User: How can a nanobody cover the greasy side chains on a helical surface without stranding the charged ones beside them? That is the problem at this site on a response regulator from an unclassified Oceanicaulis.

The target sequence, possibly one domain of the protein, is: MTQSILFVEDDATDRMFLKLSLDDSNLDVEASYCEDGVQALEYLRSHEPPDLIVTDLSMPGMDGVELTQTLKSDESYCGIPVLMLSTSNNRSDVRRFYGKAGNAYIRKPDSPDGYQMVLSEISRFWFSVAESGA

The starting nanobody is: EVQLVESGGGQVETGGSLRLSCQASGSNIGKLVIAWFRQRPGKEREFVATIDGRRGSTTYGSSVKGRFTISRDNAKSTVYLQMNSLKPEDTAVYYCYAFRNGRSSWGQGTQVTVSS

The predicted pose of the binder on its target:
Amino acid sequence: MTQSILFVEDDATDRMFLKLSLDDSNLDVEASYCEDGVQALEYLRSHEPPDLIVTDLSMPGMDGVELTQTLKSDESYCGIPVLMLSTSNNRSDVRRFYGKAGNAYIRKPDSPDGYQMVLSEISRFWFSVAESGA
Amino acid sequence: EVQLVESGGGQVETGGSLRLSCQASGSNIGKLVIAWFRQRPGKEREFVATIDGRRGSTTYGSSVKGRFTISRDNAKSTVYLQMNSLKPEDTAVYYCYAFRNGRSSWGQGTQVTVSS
């Protein structure tokens, strides 16, 4: 079965890096892309739930921590792992995310090679090793 | 469908400069993410620089930061890569790449050769 990831990322360059990294990989992943938390919630209400959600922290409107809190409070989505991919390594941001039941906080890479490595590790752990509550 | 045509490649001596051009057609470049990649002999394709069409923000690969500058001219639907302080290690085929709405487009590439 092909695994599905919803990426919530407002930066067009970062969406490009994600797309390129998946296209260059051997990962059997179907990816969808939303530009902010509100769009992500609308997407979830009209589509089958993804196996994994990866969100940016800083987004206009609903930020990644607010999105995480919303998802984890909803019985329909609370079992889906939510990962943060952020340039911030600020301890306060990390603690804020985990305090809302976020599943993993990951430092955002600055190159396509870095994204490929991160996506490979995310896929291996969450689709082959971890048991999700989806 | 975005179509990309690179130009401006050629031969140059170490320390020299070149400016590459990438002309886009079939879409408004102000709504595209445009990037330069390169493939050095015997190496995998590597990221060089990118410019976001909406905000104009730029990102550079570590090996070219400080030496290369990406810019755009929306009126000409063209993105430029100004390459200064060129080194033999910069010898590669340089490719223009566009990304929009989940769709990728590559140019055919232009050769840059930096002689010692």

Advisor: Burying nonpolar surface is generally favourable, while burying a charge is costly unless it finds a partner. All structures and binding effects here are computed, and only experiments could confirm them. Mutations are in the nanobody, numbered sequentially along the chain, and each mutant is compared with the parent, the best design so far.

User: Estimate whether G102K, in CDR3, improves, impairs or maintains binding.

Advisor: It likely impairs it. A flexible glycine becomes a long, positive lysine. Neither the starting design nor the mutant has a reliable placement on the target, so contacts cannot explain the difference.

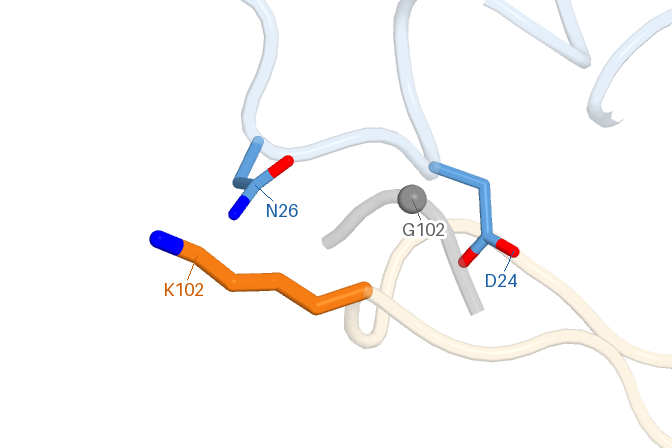
G102K near target D24 and N26, with the old side chain gray, the new one orange and target residues blue. Only one of the repeated predictions is pictured each time, with dashes for its possible hydrogen bonds; only those that persist from model to model count as bonds in the text.

User: Is the target predicted to be bound less tightly after V33F, Y97K, F99M and S104L?

Advisor: Yes, less tightly, by prediction. CDR1 gains a ring, while CDR3 loses two and acquires a charge and a leucine. The docking stays uncertain, and no single mutation can be blamed.

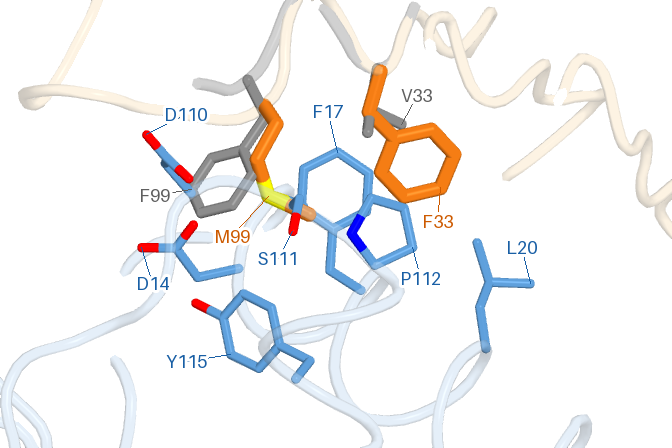
F99M and V33F, with target residues including F17, L20 and P112.

User: What verdict would you give V33Y, T50W, Y97V and F99V?

Advisor: Unfavourable; predicted binding goes down. Rings appear in CDR1 and CDR2 as those in CDR3 give way to small valines. This redistribution of bulk yields no dependable interface to interpret.

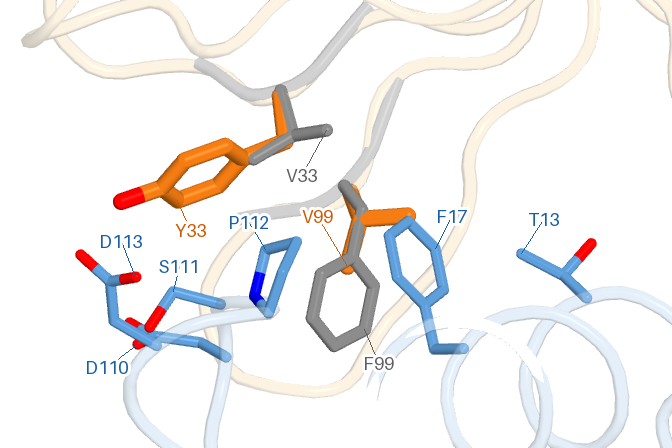
V33Y and F99V, with target residues including T13, F17 and P112.

User: What is your best estimate for S104Y: does it strengthen, weaken or preserve binding?

Advisor: It weakens it, by this estimate. A small CDR3 serine becomes a bulky aromatic. With the binding mode still unresolved, I cannot say whether crowding is the cause.

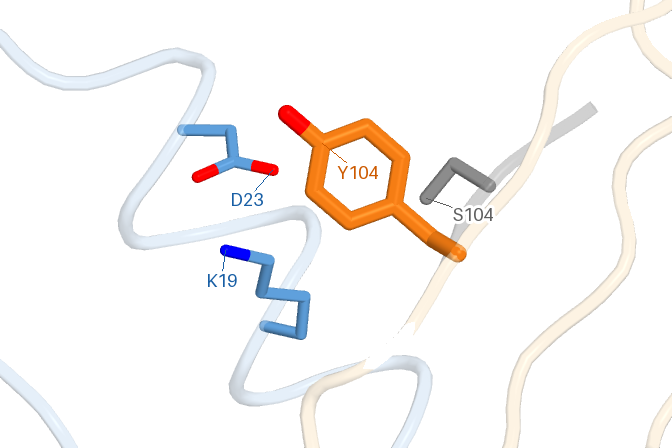
S104Y with target K19 and D23.

User: Relative to the parent, would T50L, D52N, R54M and F99V be expected to raise or lower binding?

Advisor: Lower it, most likely. CDR2 loses two charges and becomes greasier, and CDR3 loses a ring. No trustworthy contacts emerge to separate these effects.

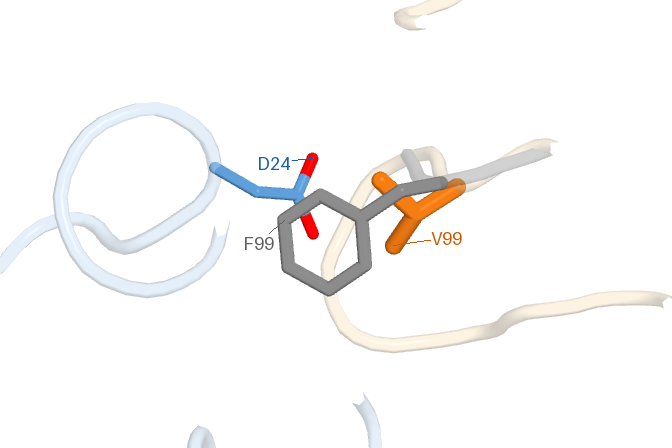
F99V with target D24.

User: Tag the Y97S, F99M mutant as better, worse or a tie.

Advisor: Worse, as modelled. Two CDR3 aromatics become a small polar residue and a flexible nonpolar one. The rings may offer useful packing surface, though without a settled complex that is only an inference.

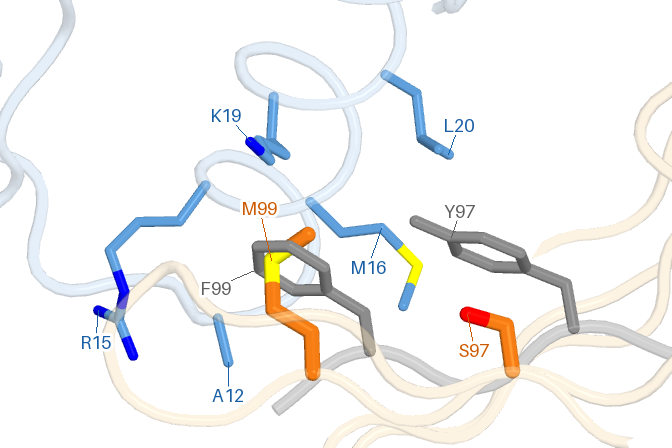
F99M and Y97S, with target residues including M16, K19 and L20.

User: Are R54G and Y97K predicted to improve, impair or maintain binding?

Advisor: They likely impair it. A positive charge leaves CDR2 and another replaces a CDR3 ring. The nanobody's position remains too uncertain for a structural explanation.

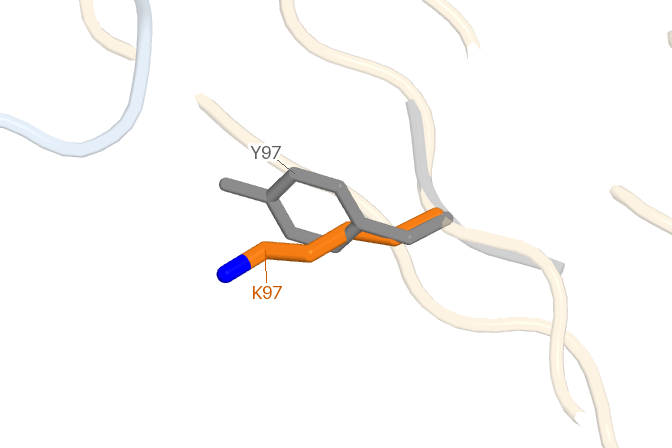
Y97K, with no target residue close enough to draw.

User: Is the target expected to be held less tightly after T50S and Y97R?

Advisor: Yes, the predicted hold is looser. CDR2 loses a methyl group and CDR3 trades tyrosine for arginine, again with no reliable docking. Every mutant lacking Y97 has fared worse so far, but each has other mutations too, and the starting design remains the parent.

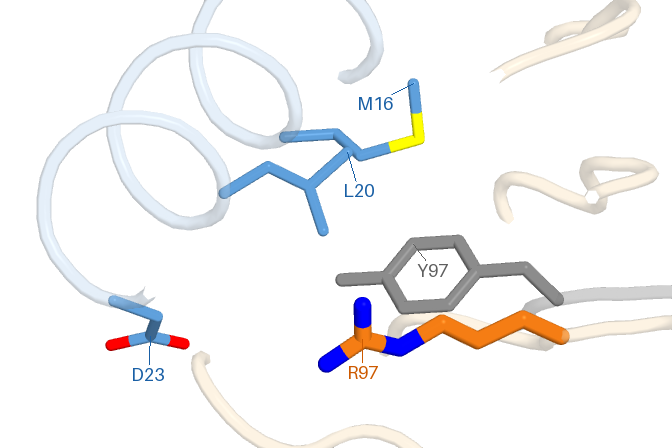
Y97R with target M16, L20 and D23.

User: What is your verdict on G30T, in CDR1?

Advisor: Favourable; predicted binding goes up, and this mutant becomes the parent. A credible binding mode now appears, although T30 itself makes no lasting contact with the target. Threonine allows fewer backbone shapes than glycine, so it may steady the loop, but the contacts do not establish that.

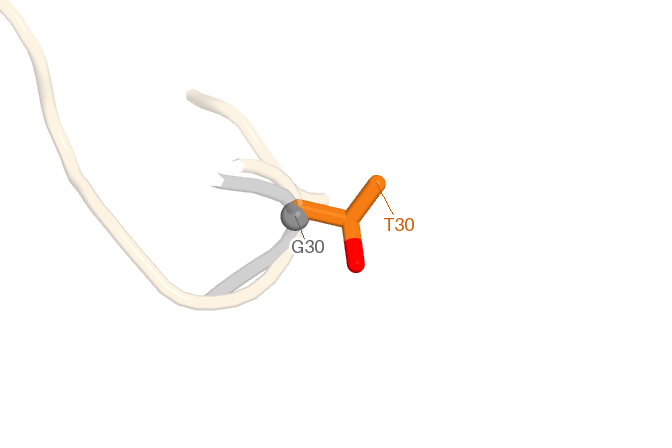
G30T, with no target residue within drawing range.

User: Would you estimate that F99Y and R103K strengthen, weaken or preserve binding?

Advisor: They strengthen it, by this estimate, and both carry forward. In CDR3, F99 rests against target R15, M16 and K19, and Y99 keeps those neighbours. A ring suits methionine and the hydrocarbon stems of arginine and lysine, and the added hydroxyl may suit their polar surroundings. R103 has no persistent contact, while K103 just grazes target K19. Neither mutation can take the credit alone.

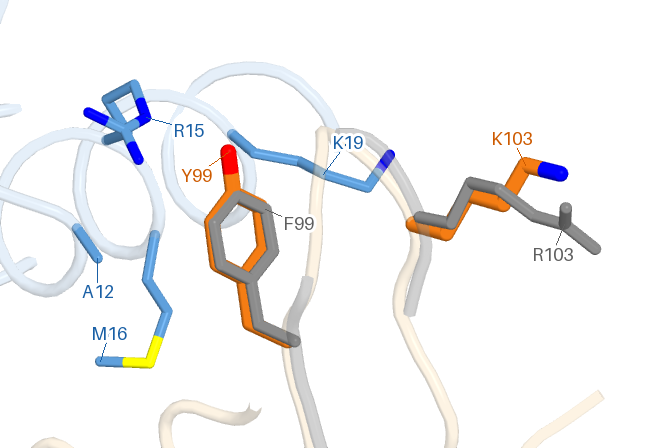
F99Y and R103K with target A12, R15, M16 and K19.

User: Would V33I, D52Y, Y97F and Y99R be expected to raise or lower binding?

Advisor: Lower it sharply, by prediction, and the defined binding mode is lost. In the parent, V33 sits against target A12, T13 and M16, and Y97 against target M16 and L20. D52 lies near target D11, a like-charge pairing that tyrosine would remove. But Y99R puts a positive charge where a ring meets target R15 and K19. That is a plausible source of trouble, although any of the mutations could contribute.

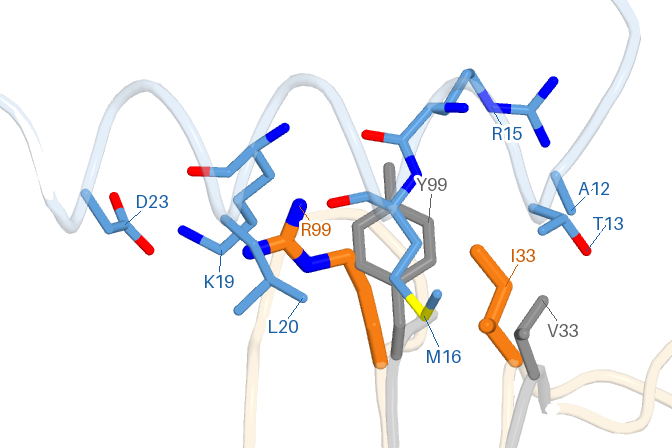
Y99R and V33I, with target residues including A12, T13, R15, M16 and K19.

User: Better, worse or a tie for R55K with Y99W?

Advisor: Far worse, by prediction. The parent's R55, in CDR2, forms a salt bridge with target D11, and Y99 lies along target R15, M16 and K19. The mutant keeps a positive charge and an aromatic ring yet has no convincing placement. Shape probably matters at one or both positions.

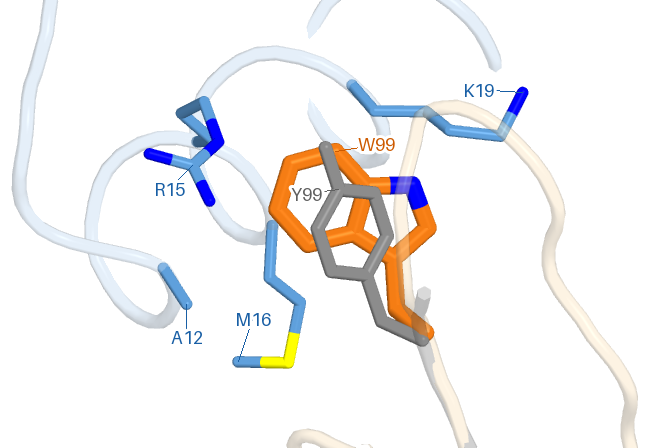
Y99W with target A12, R15, M16 and K19.

User: Estimate what V33S does to binding.

Advisor: It likely impairs it. V33 in CDR1 covers target A12, T13 and M16. The mutant docks differently, with S33 against target D23 and hydrogen bonding to it, including through backbone. Those new bonds do not bring a net gain, which suggests that valine's nonpolar fit helps hold the parent's arrangement.

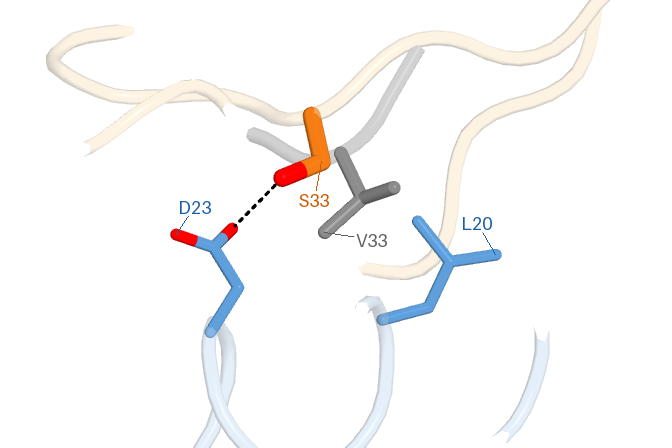
V33S with target L20 and D23.

User: Would you expect the target to be bound less tightly after R55N?

Advisor: Yes, much less tightly, as computed. Asparagine is shorter and neutral, so it cannot reproduce the salt bridge from R55 to target D11, and the docking becomes unreliable. Since this is the only mutation, it points to the arginine as an anchor on the target's acidic loop.

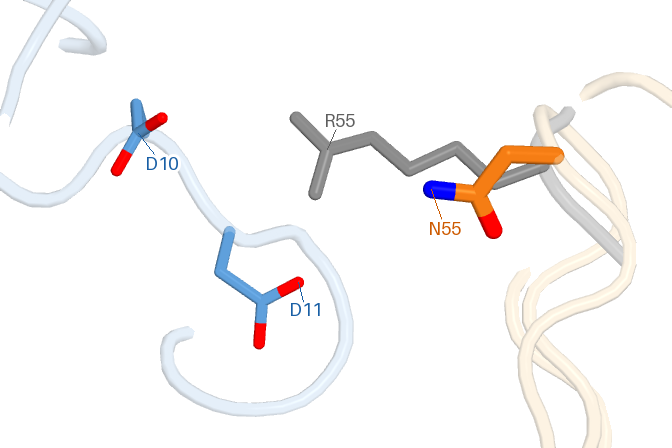
R55N with target D10 and D11.

User: What verdict would you give Y99W alone?

Advisor: Strongly unfavourable; predicted binding falls steeply. Tyrosine's fit against target R15, M16 and K19 gives way to no dependable binding mode. Phenylalanine and tyrosine both sit there, so tryptophan's double ring is probably too large or awkwardly shaped. This mutation could account for the earlier double mutant's loss, leaving the effect of R55K unknown.

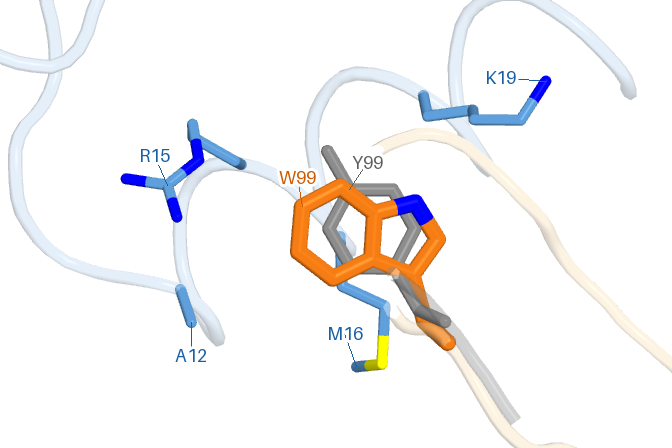
Y99W on its own, with target A12, R15, M16 and K19.

User: What is your best estimate for S57T, T58I, R100V and S104G?

Advisor: They strengthen binding, by this estimate, and all enter the parent. Positions 57 and 58 in CDR2 and 100 in CDR3 have no sustained target contact before or after. S104 brushes target K19 and D23, whereas G104 brushes only K19. The new beta-branched residues might adjust loop shape, but the contacts neither explain the gain nor single out a mutation.

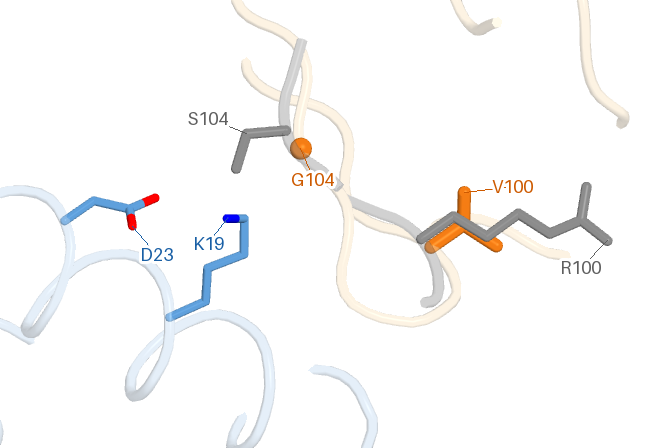
S104G and R100V with target K19 and D23.

User: Relative to that parent, would R55P be predicted to raise or lower binding?

Advisor: Lower it greatly, most likely. In this parent, R55 forms a salt bridge with target D10 and a hydrogen bond to its backbone. Proline can supply neither and also constrains CDR2. It makes no stable target contact, and the nanobody shifts. Together with R55N, this suggests the acidic loop needs a long, positive partner.

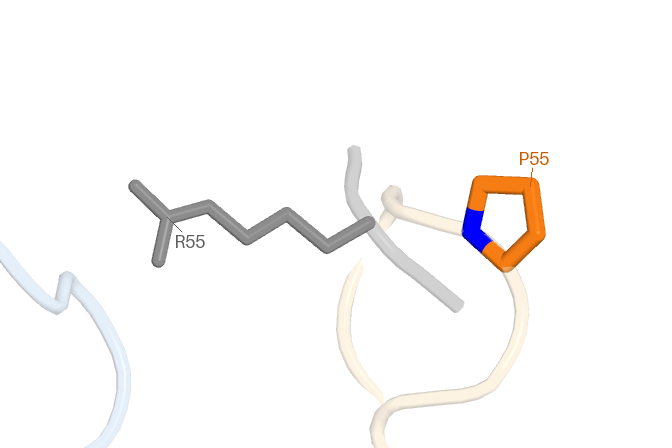
R55P, with no target residue near enough to show.

User: Tag K31D as better, worse or a tie.

Advisor: Better, as modelled, so it is kept. This reverses a charge in CDR1, but neither lysine nor aspartate holds a contact with the target. The effect may be indirect, through loop shape or longer-range electrostatics; the contacts leave it unexplained.

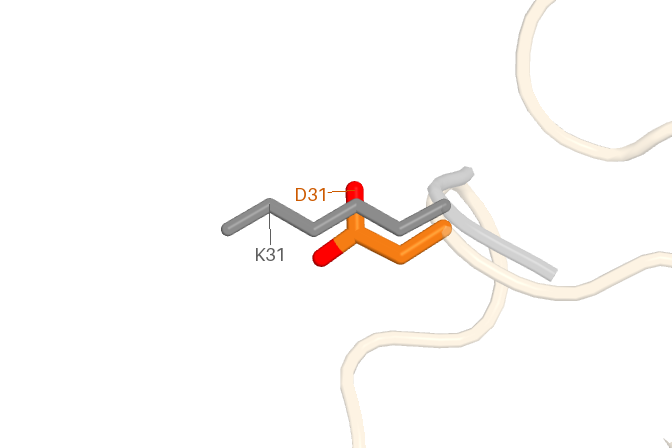
K31D, with no target residue close enough to appear.

User: Which design is best overall?

Advisor: The one carrying G30T, K31D, S57T, T58I, F99Y, R100V, R103K and S104G. It is predicted to bind far better than the start, with moderate confidence in the interface.

Its sequence is: EVQLVESGGGQVETGGSLRLSCQASGSNITDLVIAWFRQRPGKEREFVATIDGRRGTITYGSSVKGRFTISRDNAKSTVYLQMNSLKPEDTAVYYCYAYVNGKGSWGQGTQVTVSS

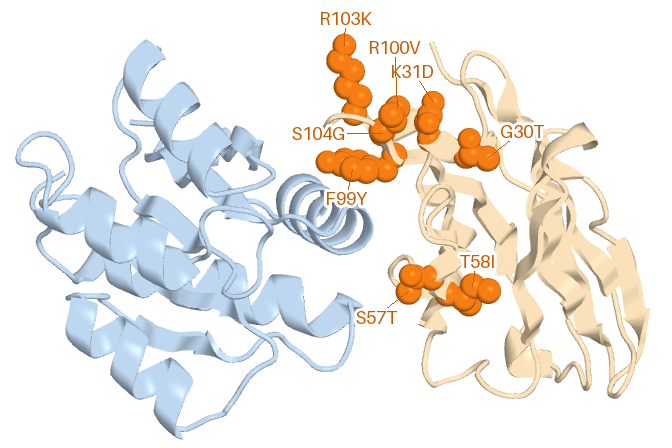
The whole final complex, with the target pale blue, the nanobody pale orange and side chains that differ from the start as orange spheres.

User: What does this target want from a binder?

Advisor: The predictions favour a close nonpolar fit around target M16, with salt bridges at the edges. Nanobody V33, A35, Y97 and Y99 all meet that methionine. Position 33 suits a compact hydrophobic residue that also covers target A12 and T13. Position 99 suits a single aromatic ring along target R15 and K19, and Y97 extends the cover to target L20. The framework contributes too, with F37 against target L20 and F47 against target F17 and P112, though no mutant tests them.

At the edges, the models favour arginine at 55 to engage target D10 or D11, and they show framework R45 pairing with target D24. Nanobody D52 stays close to the like charge of target D11. It is only replaced alongside other mutations, so the value of removing it remains open.

Away from direct contact, the predictions favour T30 and D31 in CDR1, for uncertain reasons. They disfavour tryptophan at 99, serine at 33, and asparagine or proline at 55, and, on the less certain starting design, lysine at 102 and tyrosine at 104.